Swapping side chains on a minibinder for an archaeal UBC core domain-containing protein

Target, the UBC core domain-containing protein: MPLPRDLLLKRIKNEIRECKRKLKHHFVVSDPEFKKLPLEITVTLVNTPGPIWSDGRVIHKFTHKLKIIITEDYPYQTPIVRWKSPIFHPNIMPPEDGGYVCTKLLEGWSFKSNLLAFIKGLEVLLANPNPQNPFETDACTRAAEYFNKHPYNPPEIKEKKPKILRENGEDK

Starting binder: NKNKKQKEFLDEMLDFLTKMTDSLFEMYPKARKSKKGAEIIMKIIILLLDIIDKISDELEKLQ

Structure prediction before any mutation:
Amino acid sequence: MPLPRDLLLKRIKNEIRECKRKLKHHFVVSDPEFKKLPLEITVTLVNTPGPIWSDGRVIHKFTHKLKIIITEDYPYQTPIVRWKSPIFHPNIMPPEDGGYVCTKLLEGWSFKSNLLAFIKGLEVLLANPNPQNPFETDACTRAAEYFNKHPYNPPEIKEKKPKILRENGEDK
Amino acid sequence: NKNKKQKEFLDEMLDFLTKMTDSLFEMYPKARKSKKGAEIIMKIIILLLDIIDKISDELEKLQ
């Protein structure tokens, strides 16, 4: 049995606020009206590396657009994701192929209970192509062939954040 | 400064209340097996979500 609609909408609002609080400038989201299910939000992941194909090679793209669809069966079912920006990835279909994302890999990271964990799982998947089990589309199989020979090594993104201060002040 | 310490406290309170709410949502399928159990846990969850919203509002004012 799904959650009562008003309760679920309150939960989703709180989880989006948690994502904004925890992910800060890495997470940009449309402001939905919390009135109807399924709830569709547009999410932009910022400063988040992922592979795209450009001029005969893989380069890093740091801004990715996607749509998240939250149904009345949330959180007992994961959100639905549709990728909306260019991508060259064995486990993420480009938008022209429907933008499907391999949710089995996300479920293996225990993201069932909240949106924050779900977004963090997408960031990990984006940075870590899994070429052993691609979608069986031309785009995803080509990406798998490439990454089997050329492992993806995204740059580490360092952001300014509060440092953990030691009492002797070593980490300023 | 005072705003930084207050922001950290409110952030910690939000983390705590969020974990409590998550735990209650995990209990909901079992509590739903009785009408009374479902009503009680739902009332608690609604109150917690409302409190979380109010604390989030206070935190945003300190920006």

Every structure and outcome here is a prediction, with no measured affinity behind it.

1. Problem: Binder Lys4 (helix 1) has no lasting target contact, while Asp53 (helix 2) forms a salt bridge with target Arg17. What does Lys4Glu + Asp53Phe do? Solution: Computed binding goes down sharply, and no reliable complex emerges. Losing the bridge may contribute, but the swaps cannot be separated.

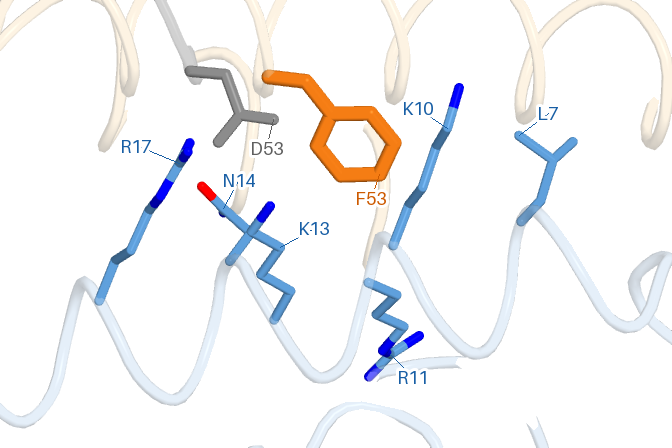
Asp53Phe near target Lys10, Asn14 and Arg17, with old side chains gray, new ones orange and target residues blue. In every panel, a dashed line is a polar contact in that particular model; the description keeps to bonds found in a majority of the models.

2. Problem: In helix 1, Asp11 bridges to target Arg21 and Lys22, Leu14 rests on Arg21, and Arg32 on Met1. How does Asp11Ser + Leu14Arg + Arg32Leu + Asp53Glu fare? Solution: It ranks far lower, without a dependable placement. Removing an acid and adding arginine beside target Arg21 plausibly spoils the charge match.

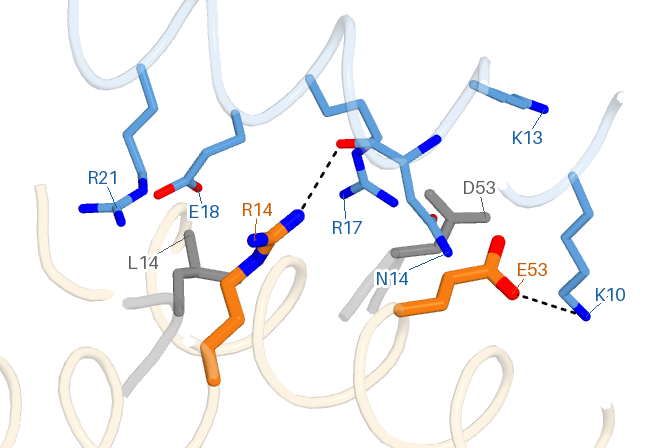
Asp53Glu and Leu14Arg near target Arg17 and Arg21.

3. Problem: In helix 2, Leu49 lies against target Lys10, Arg11 and Asn14, Asp50 pairs with Lys10, and Asp53 and Glu60 with Arg17. What follows from Leu49Phe + Asp50Phe + Asp53Asn + Glu60Arg? Solution: It comes out behind in the prediction. Phe49 keeps leucine's partners and Asn53 hydrogen-bonds to Arg17, but Phe50 and Arg60 disengage, and binder Asp57 loses its Arg17 bridge. This positive surface probably needs acidic partners.

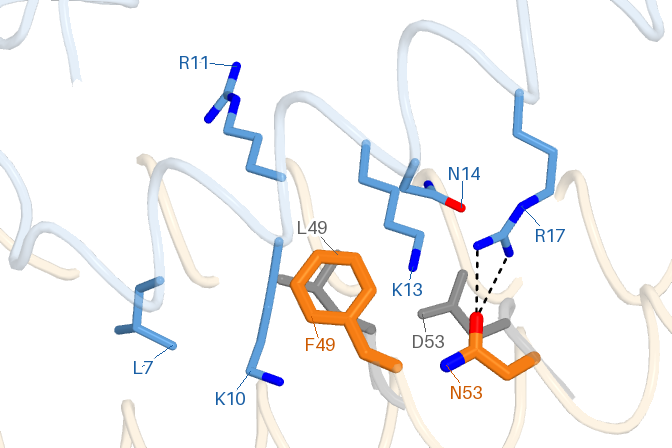
Leu49Phe and Asp53Asn near target Lys10, Asn14 and Arg17.

4. Problem: Binder Thr18 (helix 1) only grazes target Glu18, and Lys4 is uninvolved. What about Lys4Glu + Thr18Asn? Solution: The pair is predicted to be beneficial and becomes the running best. Asn18 hydrogen-bonds to target Asn14 and leans on Glu18, while Glu4 stays unengaged. The amide's polar reach is the likelier cause, though overall charge changes too.

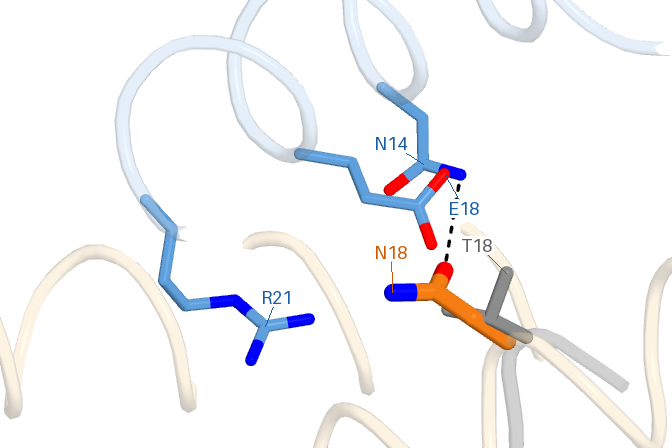
Thr18Asn near target Asn14, Glu18 and Arg21.

5. Problem: Binder Leu14 rests on target Arg21, and its neighbor Asp15 bridges to Arg21 and Lys22. Where does Leu14Ala + Asp15Glu land? Solution: Far behind the running best in the prediction. Both positions lose contact, as does binder Asn18. Alanine is probably too short, and keeping the negative charge does not preserve the bridges here.

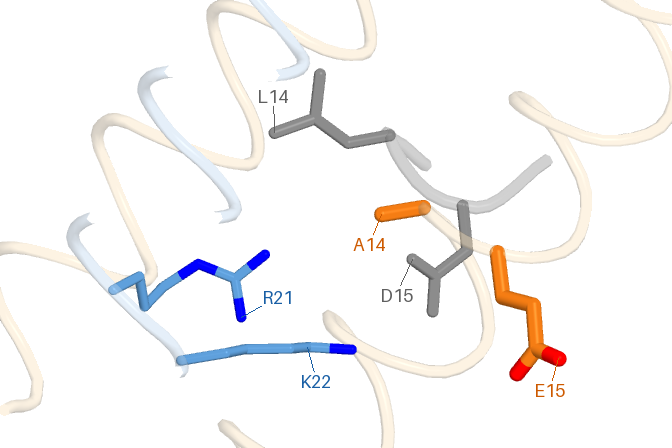
Asp15Glu and Leu14Ala near target Arg21 and Lys22.

6. Problem: Binder Asp11 holds target Arg21 by a salt bridge and a backbone hydrogen bond; Phe25 (helix 1) covers Leu3, Leu7 and Arg11. What comes of Asp11Glu + Phe25His? Solution: The pair is predicted to be very harmful. Glu11 merely brushes Arg21, and His25 only skims Leu7 and Arg11. The longer acid may fit poorly, and polar histidine is a weak match for leucines.

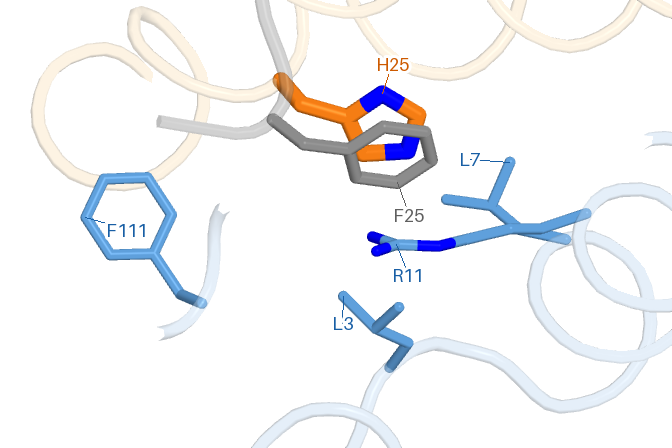
Phe25His near target Leu3, Leu7 and Arg11.

7. Problem: Binder Asn18 meets target Asn14 and Glu18, and Phe25 sits on the leucine patch. How does Asn18Gly + Phe25Met compare? Solution: It ranks lower. Gly18 loses its contacts, and Met25 trades target Leu3 for Phe111. The missing hydrogen bond, glycine's weak helix preference or the lost ring could each contribute.

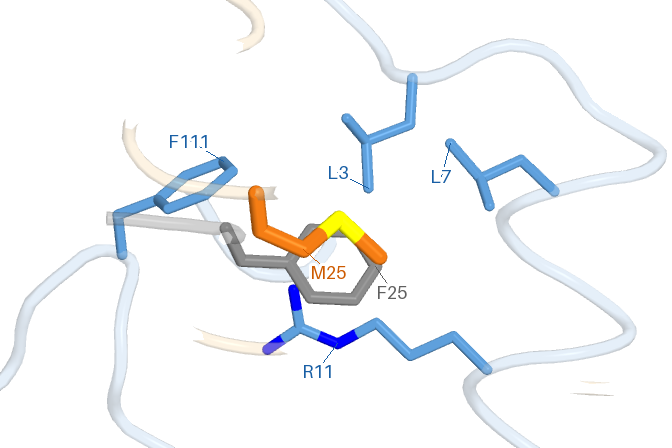
Phe25Met near target Leu3, Leu7, Arg11 and Phe111.

8. Problem: Binder Pro29 (helix 1) now lacks a stable contact, and Asp53 still bridges to target Arg17. What does Pro29Trp + Asp53Phe bring? Solution: Computed binding goes up, giving a new running best. Trp29 reaches target loop residues Tyr76 and Phe111, while Phe53 lies across Lys10, Lys13 and Asn14. Both rings probably bury more surface. Design 1 also had Glu4 and Phe53, so their effect seems to depend on the accompanying residues.

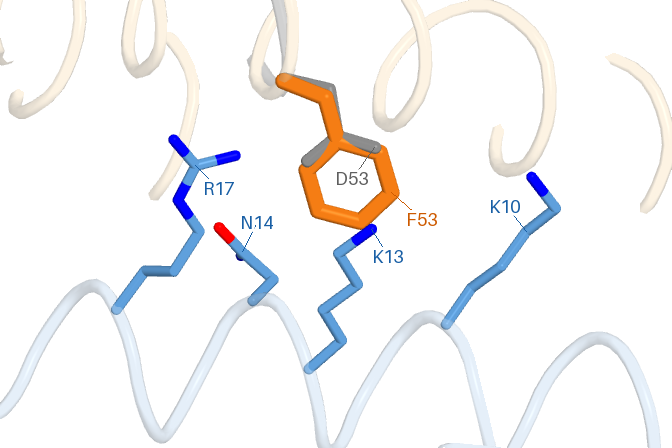
Asp53Phe near target Lys10, Lys13, Asn14 and Arg17.

9. Problem: In helix 2, Met42 touches target Pro4, and Ile45 touches Leu7. What happens with Met42Tyr + Ile45Ala? Solution: The pair is predicted to be neutral and is not carried forward. Tyr42 adds contact with Leu7 and a hydrogen bond to target Asp6, while Ala45 still meets Leu7. Tyrosine's gains may offset alanine's lost bulk.

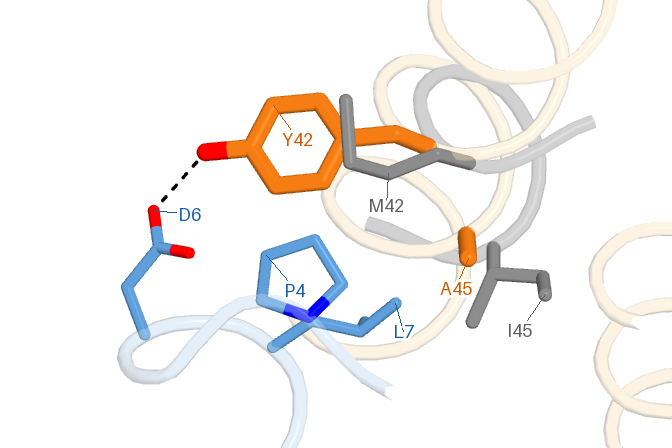
Met42Tyr and Ile45Ala near target Pro4, Asp6 and Leu7.

10. Problem: Binder Asn18 hydrogen-bonds to target Asn14 and Glu18, Tyr28 (helix 1) rests on Leu3, Leu49 on Lys10 and Asn14, and Asp57 (helix 2) pairs with Arg17. What of Asn18Val + Tyr28Ile + Leu49Gly + Asp57Arg? Solution: Computed binding goes down steeply, leaving no trustworthy arrangement. Lost hydrogen bonding, a gap at position 49 and repulsion from Arg17 are all plausible causes.

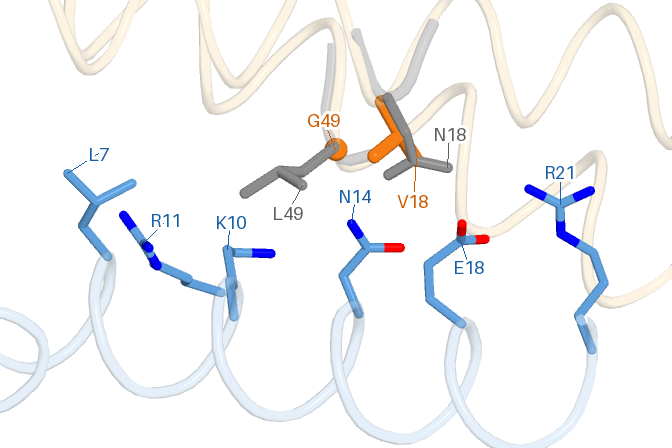
Asn18Val and Leu49Gly, laid onto the earlier design's pose, near target Lys10, Asn14 and Glu18.

11. Problem: Binder Phe25 covers target Leu3, Leu7 and Arg11, and Arg32 touches Met1. How does Phe25Tyr + Arg32Lys rank? Solution: Lower than the running best. Tyr25 loses Leu3 and Lys32 leaves Met1. The added hydroxyl may shift the ring, although either swap could be responsible.

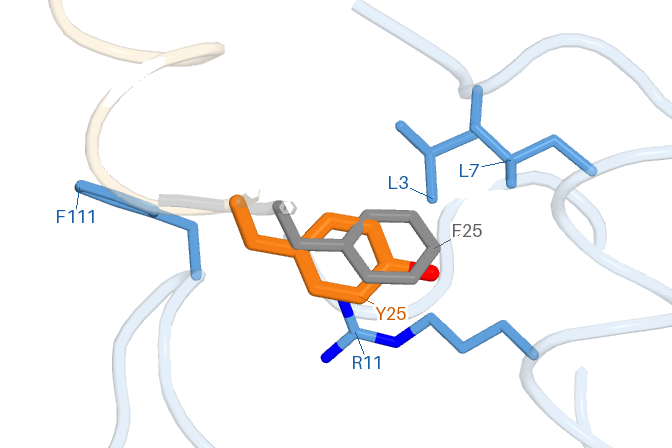
Phe25Tyr near target Leu3, Leu7 and Arg11.

12. Problem: Phe25 sits as before; in helix 2, Ile46 grazes target Leu7 and Lys10, Asp57 pairs with Arg17, and Leu59 rests on Arg21. What does Phe25Tyr + Ile46Trp + Asp57Ser + Leu59Thr do? Solution: The set is predicted to be strongly deleterious. Trp46 settles against target Asp6, Leu7 and Lys10, but Tyr25 loses Leu7, and Ser57 and Thr59 disengage. The extra bulk apparently cannot repay those losses.

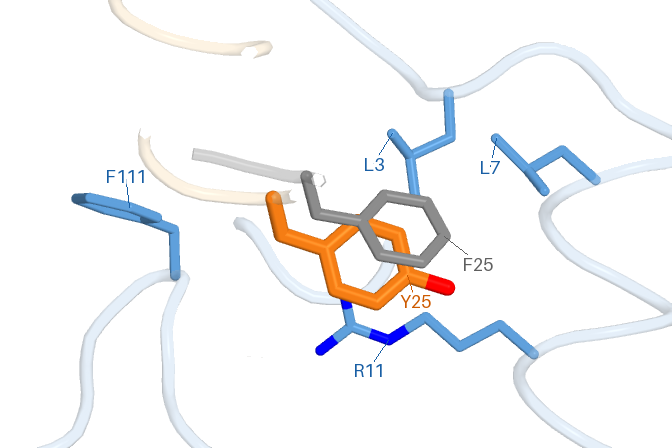
Phe25Tyr near target Leu3, Leu7, Arg11 and Phe111.

13. Problem: Binder Asn18 hydrogen-bonds to target Asn14 and Glu18, and Glu60 bridges to Arg17. How about Asn18Arg + Glu60Leu? Solution: It comes out far behind in the prediction. Arg18 pairs with Glu18 but loses the Asn14 bond and approaches positive Arg21; Leu60 touches Arg17 without a bridge. Repulsion and lost polar contacts likely outweigh the new pairing.

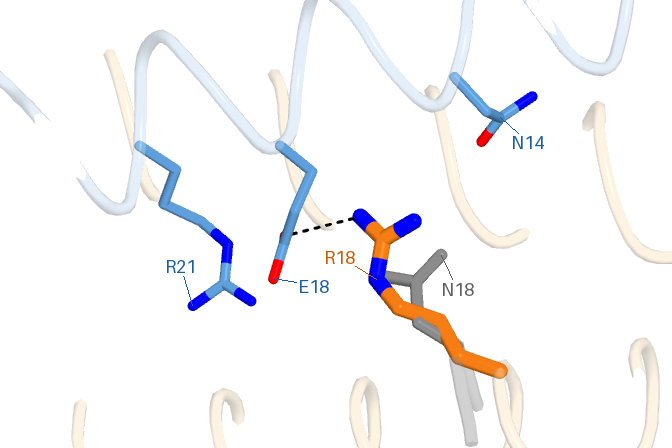
Asn18Arg near target Asn14, Glu18 and Arg21.

14. Problem: Binder Asp11 holds target Arg21, Glu26 (helix 1) touches Lys112, Tyr28 meets Leu3, and Phe53 spans Lys10, Lys13 and Asn14. What results from Asp11Glu + Glu26Asp + Tyr28Arg + Phe53His? Solution: The design ranks much lower. Asp26 adds target Phe111, but Glu11 again loses its grip, Arg28 only skims Leu3 and nearby residues, and His53 loses Lys10. Polar replacements probably cover these surfaces less well than the original rings.

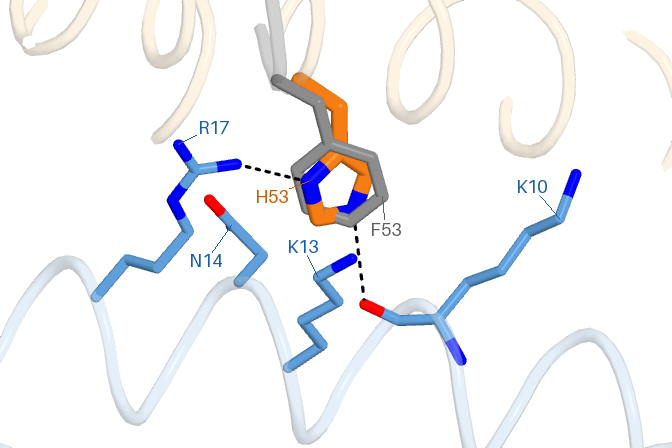
Phe53His near target Lys10, Lys13 and Asn14.

15. Problem: Binder Lys7 (helix 1) has no lasting contact, Leu14 rests on target Arg21, Arg32 on Met1, and Ser56 (helix 2) on Arg17. What about Lys7Ile + Leu14Ile + Arg32Leu + Ser56Thr? Solution: The set is predicted to be helpful and becomes the running best. Ile7 stays unengaged and the others keep their partners, while binder Trp29 gains target Leu3 and Ile46 gains Lys10. Closer packing or less positive charge may help, but the contacts single out no swap.

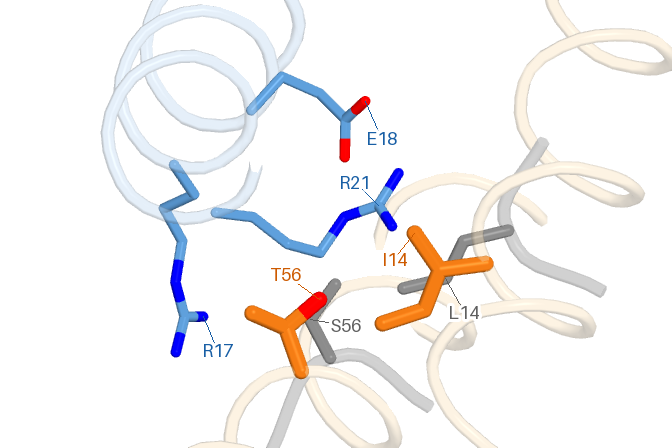
Leu14Ile and Ser56Thr near target Arg17 and Arg21.

16. Problem: Binder Ile14 touches target Arg21, Thr56 touches Arg17, Asn18 bonds to Asn14 and Glu18, and Phe25 covers Leu3, Leu7 and Arg11. How does Ile14Leu + Asn18Thr + Phe25Leu + Thr56Ser fare? Solution: Computed binding goes down greatly. Leu14 and Ser56 keep their partners, but Thr18 disengages and Leu25 trades Leu7 and Arg11 for Phe111. Positions 18 and 25 are therefore the likelier causes.

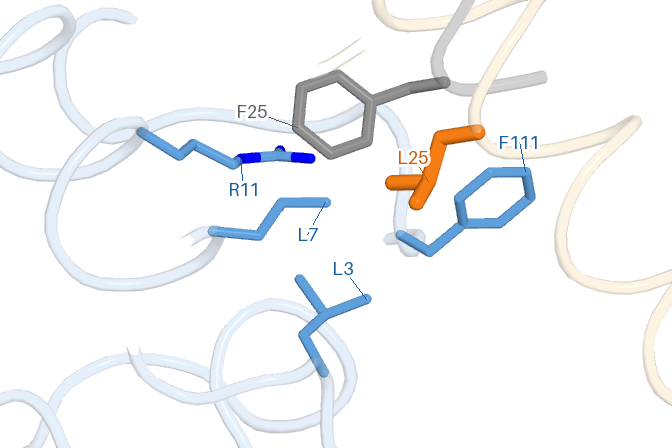
Phe25Leu near target Leu3, Leu7, Arg11 and Phe111.

The overall best is design 15, which ranks far above the start with a confidently predicted interface. It carries Lys4Glu + Lys7Ile + Leu14Ile + Thr18Asn + Pro29Trp + Arg32Leu + Asp53Phe + Ser56Thr.

Final binder: NKNEKQIEFLDEMIDFLNKMTDSLFEMYWKALKSKKGAEIIMKIIILLLDIIFKITDELEKLQ

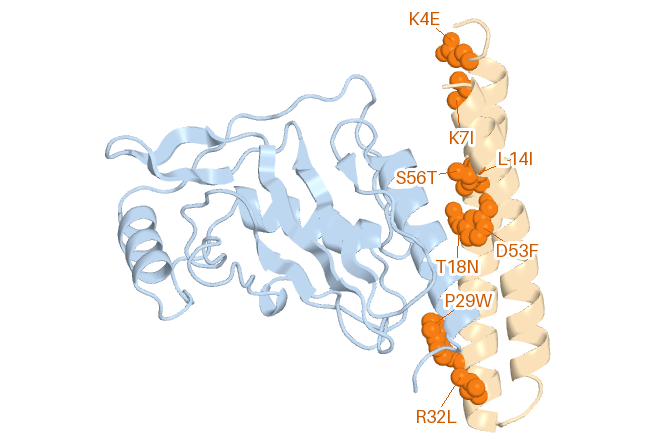
The final complex, with the target pale blue, the binder pale orange and side chains differing from the start as orange spheres.

What does this target want? Although no swap is tested alone, the predictions favor nonpolar cover for target Met1, Leu3, Pro4 and Leu7, chiefly from binder Phe25, with Tyr28, Leu32, Met42, Ile45 and Ile46 around it. Binder Trp29 extends that cover to Tyr76 and Phe111, while Leu49 and Phe53 lie along Lys10 and Asn14.

The target's positive residues favor acids beside nonpolar support: binder Asp11 and Asp15, with Ile14 and Leu59, around Arg21 and Lys22; Asp57 and Glu60 at Arg17; and Asp50 at Lys10. Between these regions, the neutral amide of binder Asn18 suits target Asn14 and Glu18.

The predictions argue against replacing binder Phe25 or Asn18, lengthening Asp11 or Asp15, stripping the side chains at 14, 49 or 59, and putting positive charge opposite target Arg17 or Arg21.